# Fitting an antibody to ribosomal protein L14e

Let's begin with a lysine. It sits in a loop of our target, the archaeal 50S ribosomal protein L14e, and offers a binder both a positive tip to pair with and a long hydrocarbon stem to lean on.

Here is the target: MIIMEIGRVCIKTKGREAGQKVVVLSDVKSGKVLVDGEKVKRKECNVLHLFPLKDKVSVGKDAKHEEVVKVLKG

And here is our starting antibody Fv: VH: QVQLVQSGAEVKKPGASVKVSCKASGYTFTDESINWVRQATGQGLEWMGWIFPELGLTGYAQKFQGRVTMTRNTSISTAYMELSSLRSEDTAVYYCARDNEELDVYVFAYWGQGTTVTVSS VL: QSVLTQPPSVSAAPGQKVTISCSGSSSSTDFDDVSWYQQLPGTAPKLLIYDDSKRPSGIPDRFSGSKSGTSATLGITGLQTGDEADYYCGTEDYSTNAYHVFGGGTKLTVL

Here is the predicted structure of the unmutated complex.
Amino acid sequence: MIIMEIGRVCIKTKGREAGQKVVVLSDVKSGKVLVDGEKVKRKECNVLHLFPLKDKVSVGKDAKHEEVVKVLKG
Amino acid sequence: QVQLVQSGAEVKKPGASVKVSCKASGYTFTDESINWVRQATGQGLEWMGWIFPELGLTGYAQKFQGRVTMTRNTSISTAYMELSSLRSEDTAVYYCARDNEELDVYVFAYWGQGTTVTVSS
Amino acid sequence: QSVLTQPPSVSAAPGQKVTISCSGSSSSTDFDDVSWYQQLPGTAPKLLIYDDSKRPSGIPDRFSGSKSGTSATLGITGLQTGDEADYYCGTEDYSTNAYHVFGGGTKLTVL
């Protein structure tokens, strides 16, 4: 039902950034996706370290960090 | 230093429930997931699920969906695993385990001492 | 059964070398970031190897890990009687959303 896809809002569940919201910016490849968030710099992240929320935001795969932050606030 | 201390051994009858605790120290409890792994006598390790304590988020292995509930009390840095509708094949040692936080890989660097649960009539 | 296949047992004499294999399915197991755990009798498992070949602090270099394709190998040299234990490989299985899966385990006997 909830799919790991571009625009999916997730909570990181591992590491120093645990508890922070991120947005998925790529398809899953080799168990990883590209994520970005207000307090999380853009990076590849293991999908098993993400908890997907029902929320999905409108972003393109090439969205800049500022666009990601804007949609997470809005 | 990271330490996970589990509750003591339990003996249960089929159909009952068991709740095992895992008290964490030596790190910020809310920052890392706690995982539960069990091992029946003479058998291998079996991952059951995880809980992320800050938000109470959980993920369960398909085998345990509907029978397991993982919770926590952040004020005492303690995670819990409750398994219901117990059967004899649930007889096992139950471990809590924590990931190494600096890695982008999911491995269990820290383990509790284990809690033996025996299910017998 | 485990999606990770290990031989059920291996044996070697003290001072010798042994390897323990771990094979994943080429079609269903992502088999990335392989870890190895040692479980001495009556104790919790202990992390020996992570990220295919890295050793945590405190693990001697006579334990080594390697991976090629969907096969991983734990190597142990200079065998000691204290190495007699069960050994498990582990990895993540994204195809089933399993945050961790373990191999069936290999019992090492030192004779």

Every structure and binding effect we discuss comes from a computational prediction, and none is measured. Binder residues carry H: or L: for the heavy or light chain, numbered sequentially along each, while target residues have no prefix.

At the outset, our lysine, Lys14, meets CDR-H3. CDR-H2 covers a patch around Ile11 and Phe51, and CDR-L3 gathers around Leu48. Each candidate is made from the best design so far, which we call the parent.

## H:D31S + H:F52L + H:V105A + L:Y94D

H:Asp31 grazes Ala18, H:Phe52 rests on Ala18 and Gly19, and the backbone of H:Val105 hydrogen-bonds to Lys14. L:Tyr94 lies against Gly31, Asn46 and Leu48, with a hydrogen bond to Asn46.

Looking at these replacements, the predicted verdict is unfavorable. No reliable pose emerges, so we can only suspect that losing two aromatic rings removes useful packing.

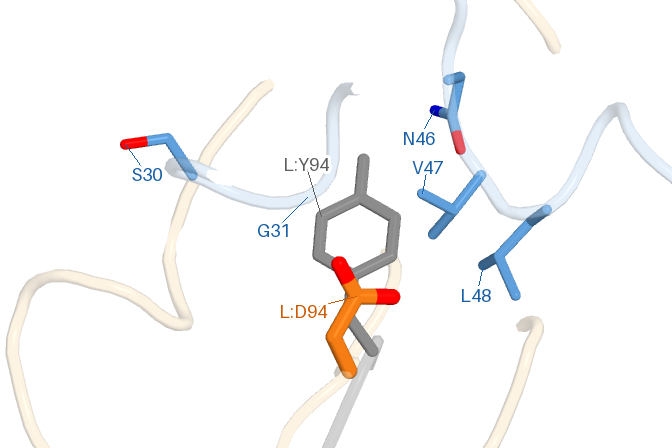
L:Y94D is overlaid on the parent's pose near Ser30, Gly31, Asn46, Val47 and Leu48, with the old side chain gray, the new one orange and target residues blue. Dashes in these pictures mark polar contacts in a single prediction; only those that persist from model to model count as bonds in the text.

## H:W50F + H:F52Y

In CDR-H2, H:Trp50 covers Thr13 and Phe51, while H:Phe52 covers Ala18 and Gly19.

This pair is predicted to disfavor complex formation. The binder cannot be placed with confidence. Both positions remain aromatic, which suggests that ring size or polarity matters at one or both.

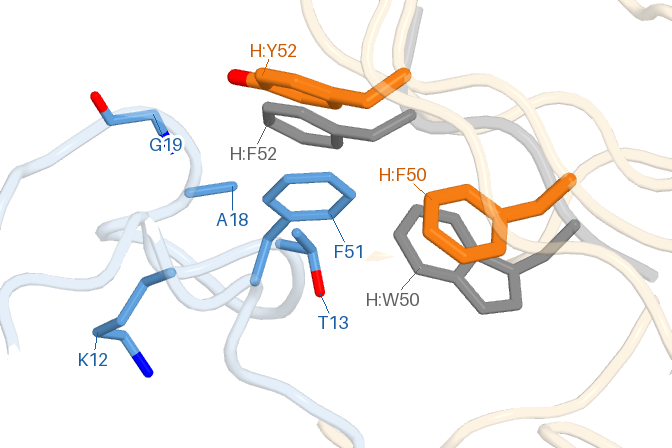
H:F52Y and H:W50F appear with Lys12, Thr13, Ala18, Gly19 and Phe51.

## H:V105L + L:Y99P

H:Val105 offers its backbone to Lys14, and L:Tyr99 in CDR-L3 leans on Leu48.

The binder bearing these replacements is expected to stick worse than the parent. Again the pose is uncertain. Leucine may crowd CDR-H3, or proline may cost CDR-L3 its packing and shape.

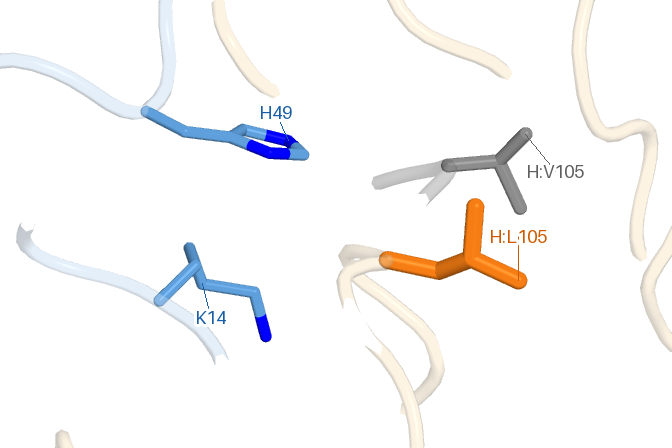
H:V105L is shown beside Lys14 and His49.

## H:E32L + H:V105A

H:Glu32 in CDR-H1 has no lasting target contact, while H:Val105 has that backbone bond to Lys14.

In the model, this variant engages the target about as strongly as the parent, which we keep. H:Leu32 meets Gly15, and H:Ala105 brushes His49. Elsewhere, H:Glu101 reaches Arg16 and L:Asp32 pairs with Lys32, but H:Trp50 leaves Phe51 and H:Leu57 leaves Ile11. The gains and losses may cancel.

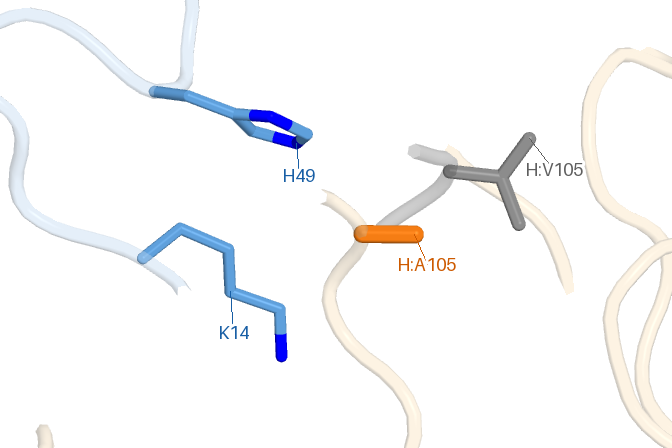
H:V105A appears with Lys14 and His49.

## H:L55Y + H:E101K

H:Leu55 in CDR-H2 sits against Ile11, and H:Glu101 in CDR-H3 just reaches Gly15.

The variant shows improved predicted binding and becomes the parent. H:Tyr55 retains Ile11 and hydrogen-bonds to the backbone of Gly19, which a leucine side chain cannot do. H:Lys101 settles against Gly15 and Arg16, although H:Tyr106 loses His49. Either replacement could account for the gain.

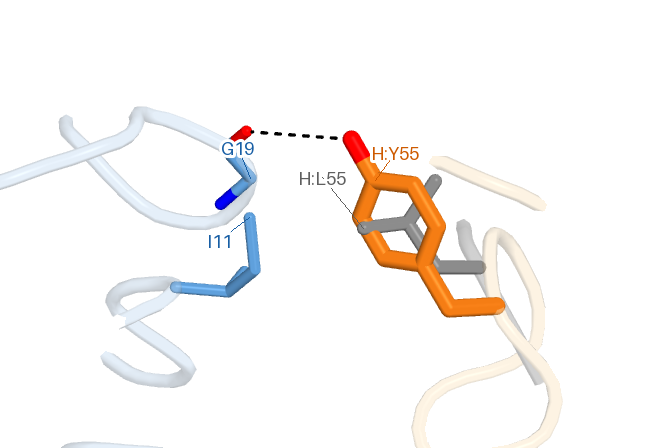
H:L55Y is drawn with Ile11 and Gly19.

## H:V105A

In this parent, H:Val105 only skims Lys14.

For this replacement alone, the computed verdict is favorable, and we carry it forward. Alanine makes just a glancing contact with Gly15, so the contacts don't explain the result. Perhaps a smaller side chain lets CDR-H3 settle more easily.

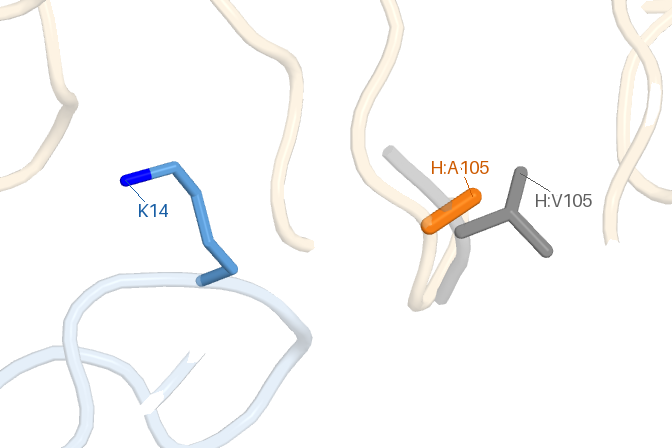
H:V105A is shown next to Lys14.

## H:Y55Q + L:Y94T

H:Tyr55 covers Ile11 and Gly19 and bonds to the Gly19 backbone. L:Tyr94 now spans Gly31, Val47 and Leu48.

These replacements are predicted to disfavor complex formation strongly, and they leave no dependable pose. Glutamine and threonine can form hydrogen bonds, but neither has tyrosine's broad face, so lost packing is a plausible cause.

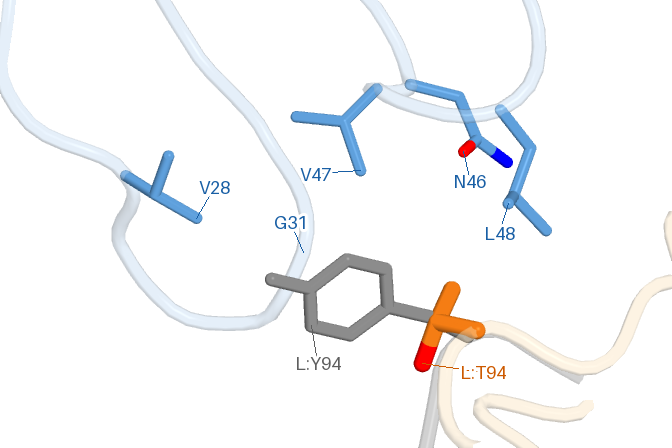
L:Y94T is overlaid on the parent's pose beside Val28, Gly31, Asn46, Val47 and Leu48.

## H:Y106D + L:D30G

H:Tyr106 in CDR-H3 lies against Lys14, and L:Asp30 in CDR-L1 grazes Ser30.

With both changes, the binder is expected to stick worse than the parent. Yet H:Asp106 touches Lys14 and His49 and makes a salt bridge to the lysine, while L:Gly30 has no stable contact. A new charge pair may not repay the cost of losing a ring and stripping water from a carboxylate, though the glycine could also contribute.

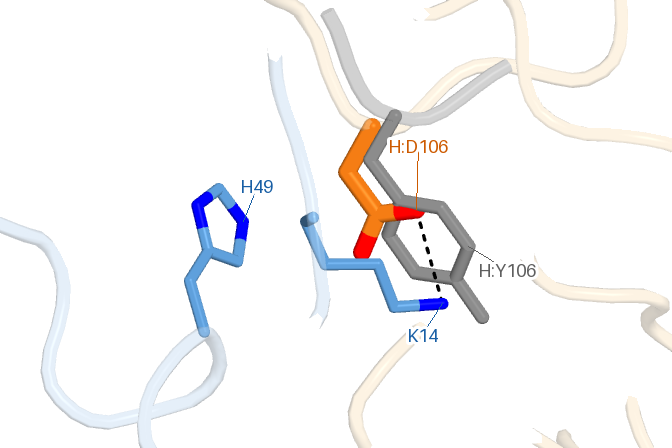
H:Y106D appears with Lys14 and His49.

## L:S53D

L:Ser53 sits in CDR-L2 and has no regular partner on the target.

The modelled variant engages the target less strongly than the parent, so we set it aside. Aspartate finds no partner either, and the contacts leave this loss unexplained.

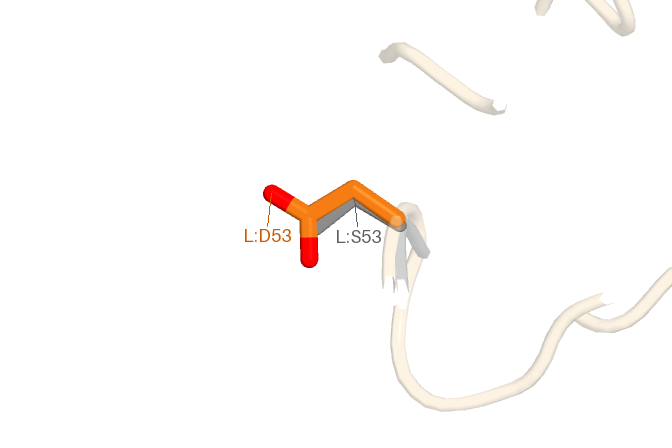
L:S53D is shown with the parent overlaid on the new pose and no target residue near enough to draw.

## H:E32L + H:E54K + H:L103K + H:Y106F

H:Glu32 and CDR-H3's H:Leu103 make no lasting contact. H:Glu54 in CDR-H2 brushes Gly19, and H:Tyr106 rests on Lys14.

This candidate shows improved computed binding and becomes the parent. H:Phe106 covers both Lys14 and His49, H:Leu32 and H:Lys103 skim Gly15, and H:Lys54 holds no contact.

Notice the neighbors, too. H:Glu102 and H:Asp104 give up hydrogen bonds with Arg16. H:Asp104 now lies against Lys14 and forms a salt bridge with Lys12, despite approaching the negative Glu17. A rearranged CDR-H3 may be the benefit, but we cannot credit any single replacement.

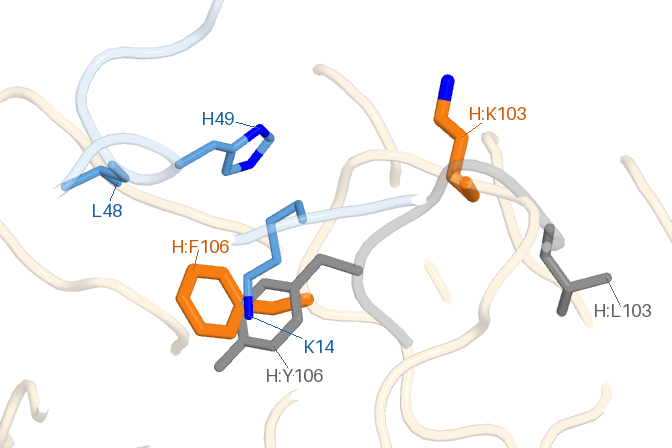
H:Y106F and H:L103K are drawn with Lys14, Leu48 and His49.

## H:A105R + L:K54E + L:T96I + L:Y99P

H:Ala105 lightly touches Lys14 and His49, and L:Tyr99 leans on Leu48. Neither L:Lys54 in CDR-L2 nor L:Thr96 in CDR-L3 keeps a target contact.

Here the predicted verdict is unfavorable. H:Arg105 brings positive charge near Lys32, and L:Pro99 scarcely reaches Leu48. H:Asp104 loses Lys12 and Lys14, and H:Lys101 loses its backbone bond with Arg16. Repulsion and lost contacts probably outweigh the additions, which are H:Phe52 against Thr13 and backbone bonds from H:Asn100 and H:Lys103 to Lys14.

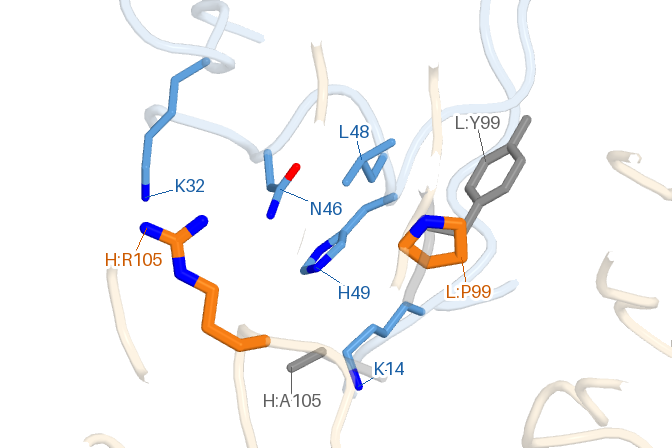
H:A105R and L:Y99P appear with Lys14, Lys32, Asn46, Leu48 and His49.

## H:Y55W + H:K101Q

H:Tyr55 lies over Ile11 and Gly19, hydrogen-bonded to the latter's backbone. H:Lys101 bonds with Arg16, backbone to backbone.

The pair is expected to disfavor complex formation by a wide margin. H:Gln101 keeps its backbone bond and H:Trp55 keeps the packing, but the bond to Gly19 disappears. That points toward tyrosine's hydroxyl, although tryptophan's bulk or the lost lysine charge may also matter.

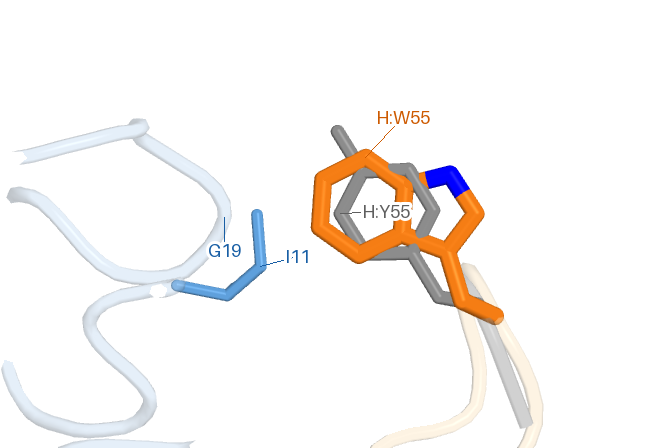
H:Y55W is shown with Ile11 and Gly19.

## H:D99Q + H:F106V

Both of these CDR-H3 residues press against Lys14. H:Asp99 adds a salt bridge to it, and H:Phe106 also covers His49.

The binder bearing this pair is predicted to stick worse than the parent. Both new residues still touch Lys14, but the salt bridge and the His49 contact are gone, and H:Asp104 slips off the lysine. A new hydrogen bond from H:Ser33 to the Thr13 backbone apparently cannot compensate.

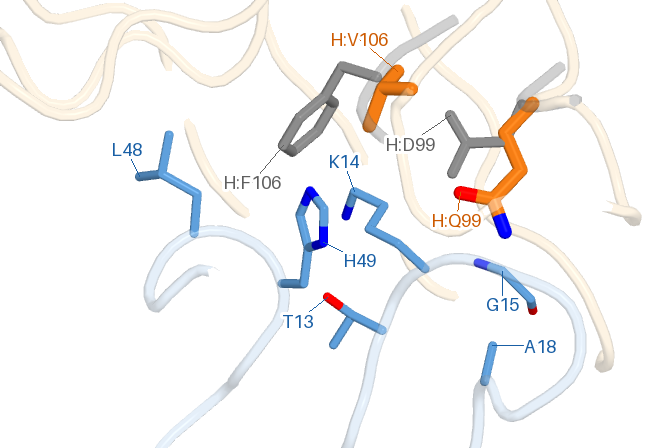
H:D99Q and H:F106V are drawn with Thr13, Lys14, Gly15, Ala18, Leu48 and His49.

## H:V107L + L:S53D

Neither H:Val107 in CDR-H3 nor L:Ser53 consistently touches the target.

In the prediction, this variant engages the target more strongly than the parent and takes its place. The new residues also lack stable contacts, but L:Tyr94 shifts from Ser30 onto Val28 and Val47, a more hydrophobic seat. Since L:S53D alone fares worse in an earlier parent, an indirect effect of leucine is plausible, though it is never tested by itself.

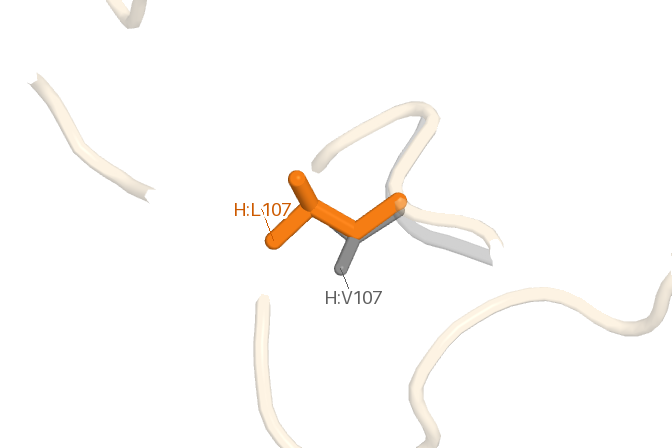
H:V107L is shown with no target residue close enough to draw.

## L:D30G

L:Asp30 still makes only a faint contact with Ser30.

The variant shows essentially unchanged predicted binding, and the parent stays. Glycine drops that contact, apparently at little cost. This suggests that H:Y106D is the costly half of the earlier pair, although the parents differ.

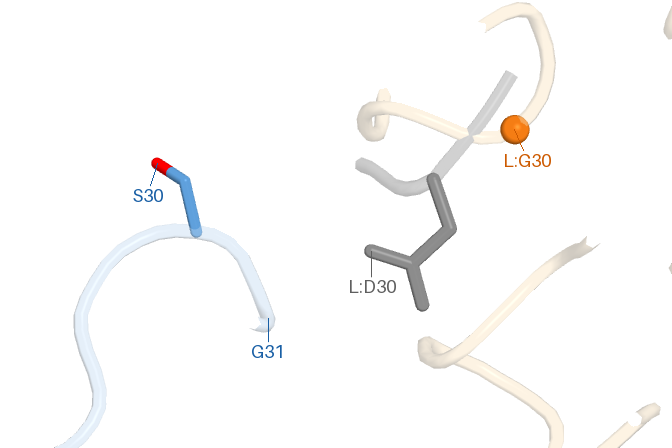
L:D30G appears beside Ser30 and Gly31.

## What this target asks of a binder

Our best design carries H:E32L + H:E54K + H:L55Y + H:E101K + H:L103K + H:V105A + H:Y106F + H:V107L + L:S53D. It is predicted to bind far better than the starting Fv, with a confidently modelled interface.

Here is its sequence: VH: QVQLVQSGAEVKKPGASVKVSCKASGYTFTDLSINWVRQATGQGLEWMGWIFPKYGLTGYAQKFQGRVTMTRNTSISTAYMELSSLRSEDTAVYYCARDNKEKDAFLFAYWGQGTTVTVSS VL: QSVLTQPPSVSAAPGQKVTISCSGSSSSTDFDDVSWYQQLPGTAPKLLIYDDDKRPSGIPDRFSGSKSGTSATLGITGLQTGDEADYYCGTEDYSTNAYHVFGGGTKLTVL

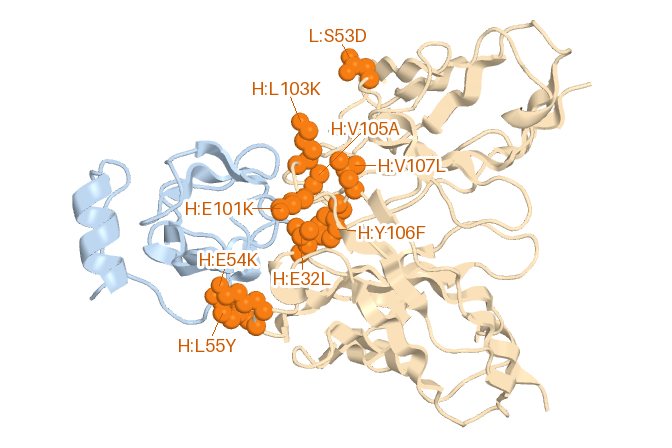
The whole final complex shows the target in pale blue and the binder in pale orange, with side chains that differ from the start as orange spheres.

So we return to our lysine. Around Lys14, the predictions favor an acid at H:99 for the charge and an aromatic ring at H:106 that also reaches His49. Further acids meet the basic residues nearby, with H:Glu102 pairing with Arg16 and H:Asp104 with Lys12 and Lys43. At H:105, a small alanine is preferred.

On either side, the predictions favor broad rings. H:Trp50, H:Phe52 and H:Tyr55, helped by H:Leu57, cover Ile11, Thr13, Ala18, Gly19 and Phe51, and the tyrosine bonds to the Gly19 backbone. L:Tyr94 and L:Tyr99 cover the Leu48 patch, while L:Glu92 hydrogen-bonds to Asn46 and His49.

What to avoid is less certain, since those replacements mostly come in groups. Still, the predictions lean against shrinking these rings, trading one for a salt bridge, putting tryptophan at H:55, or bringing positive charge near Lys32. They favor a binder that meets the basic loop with acids and keeps aromatic packing on both flanks.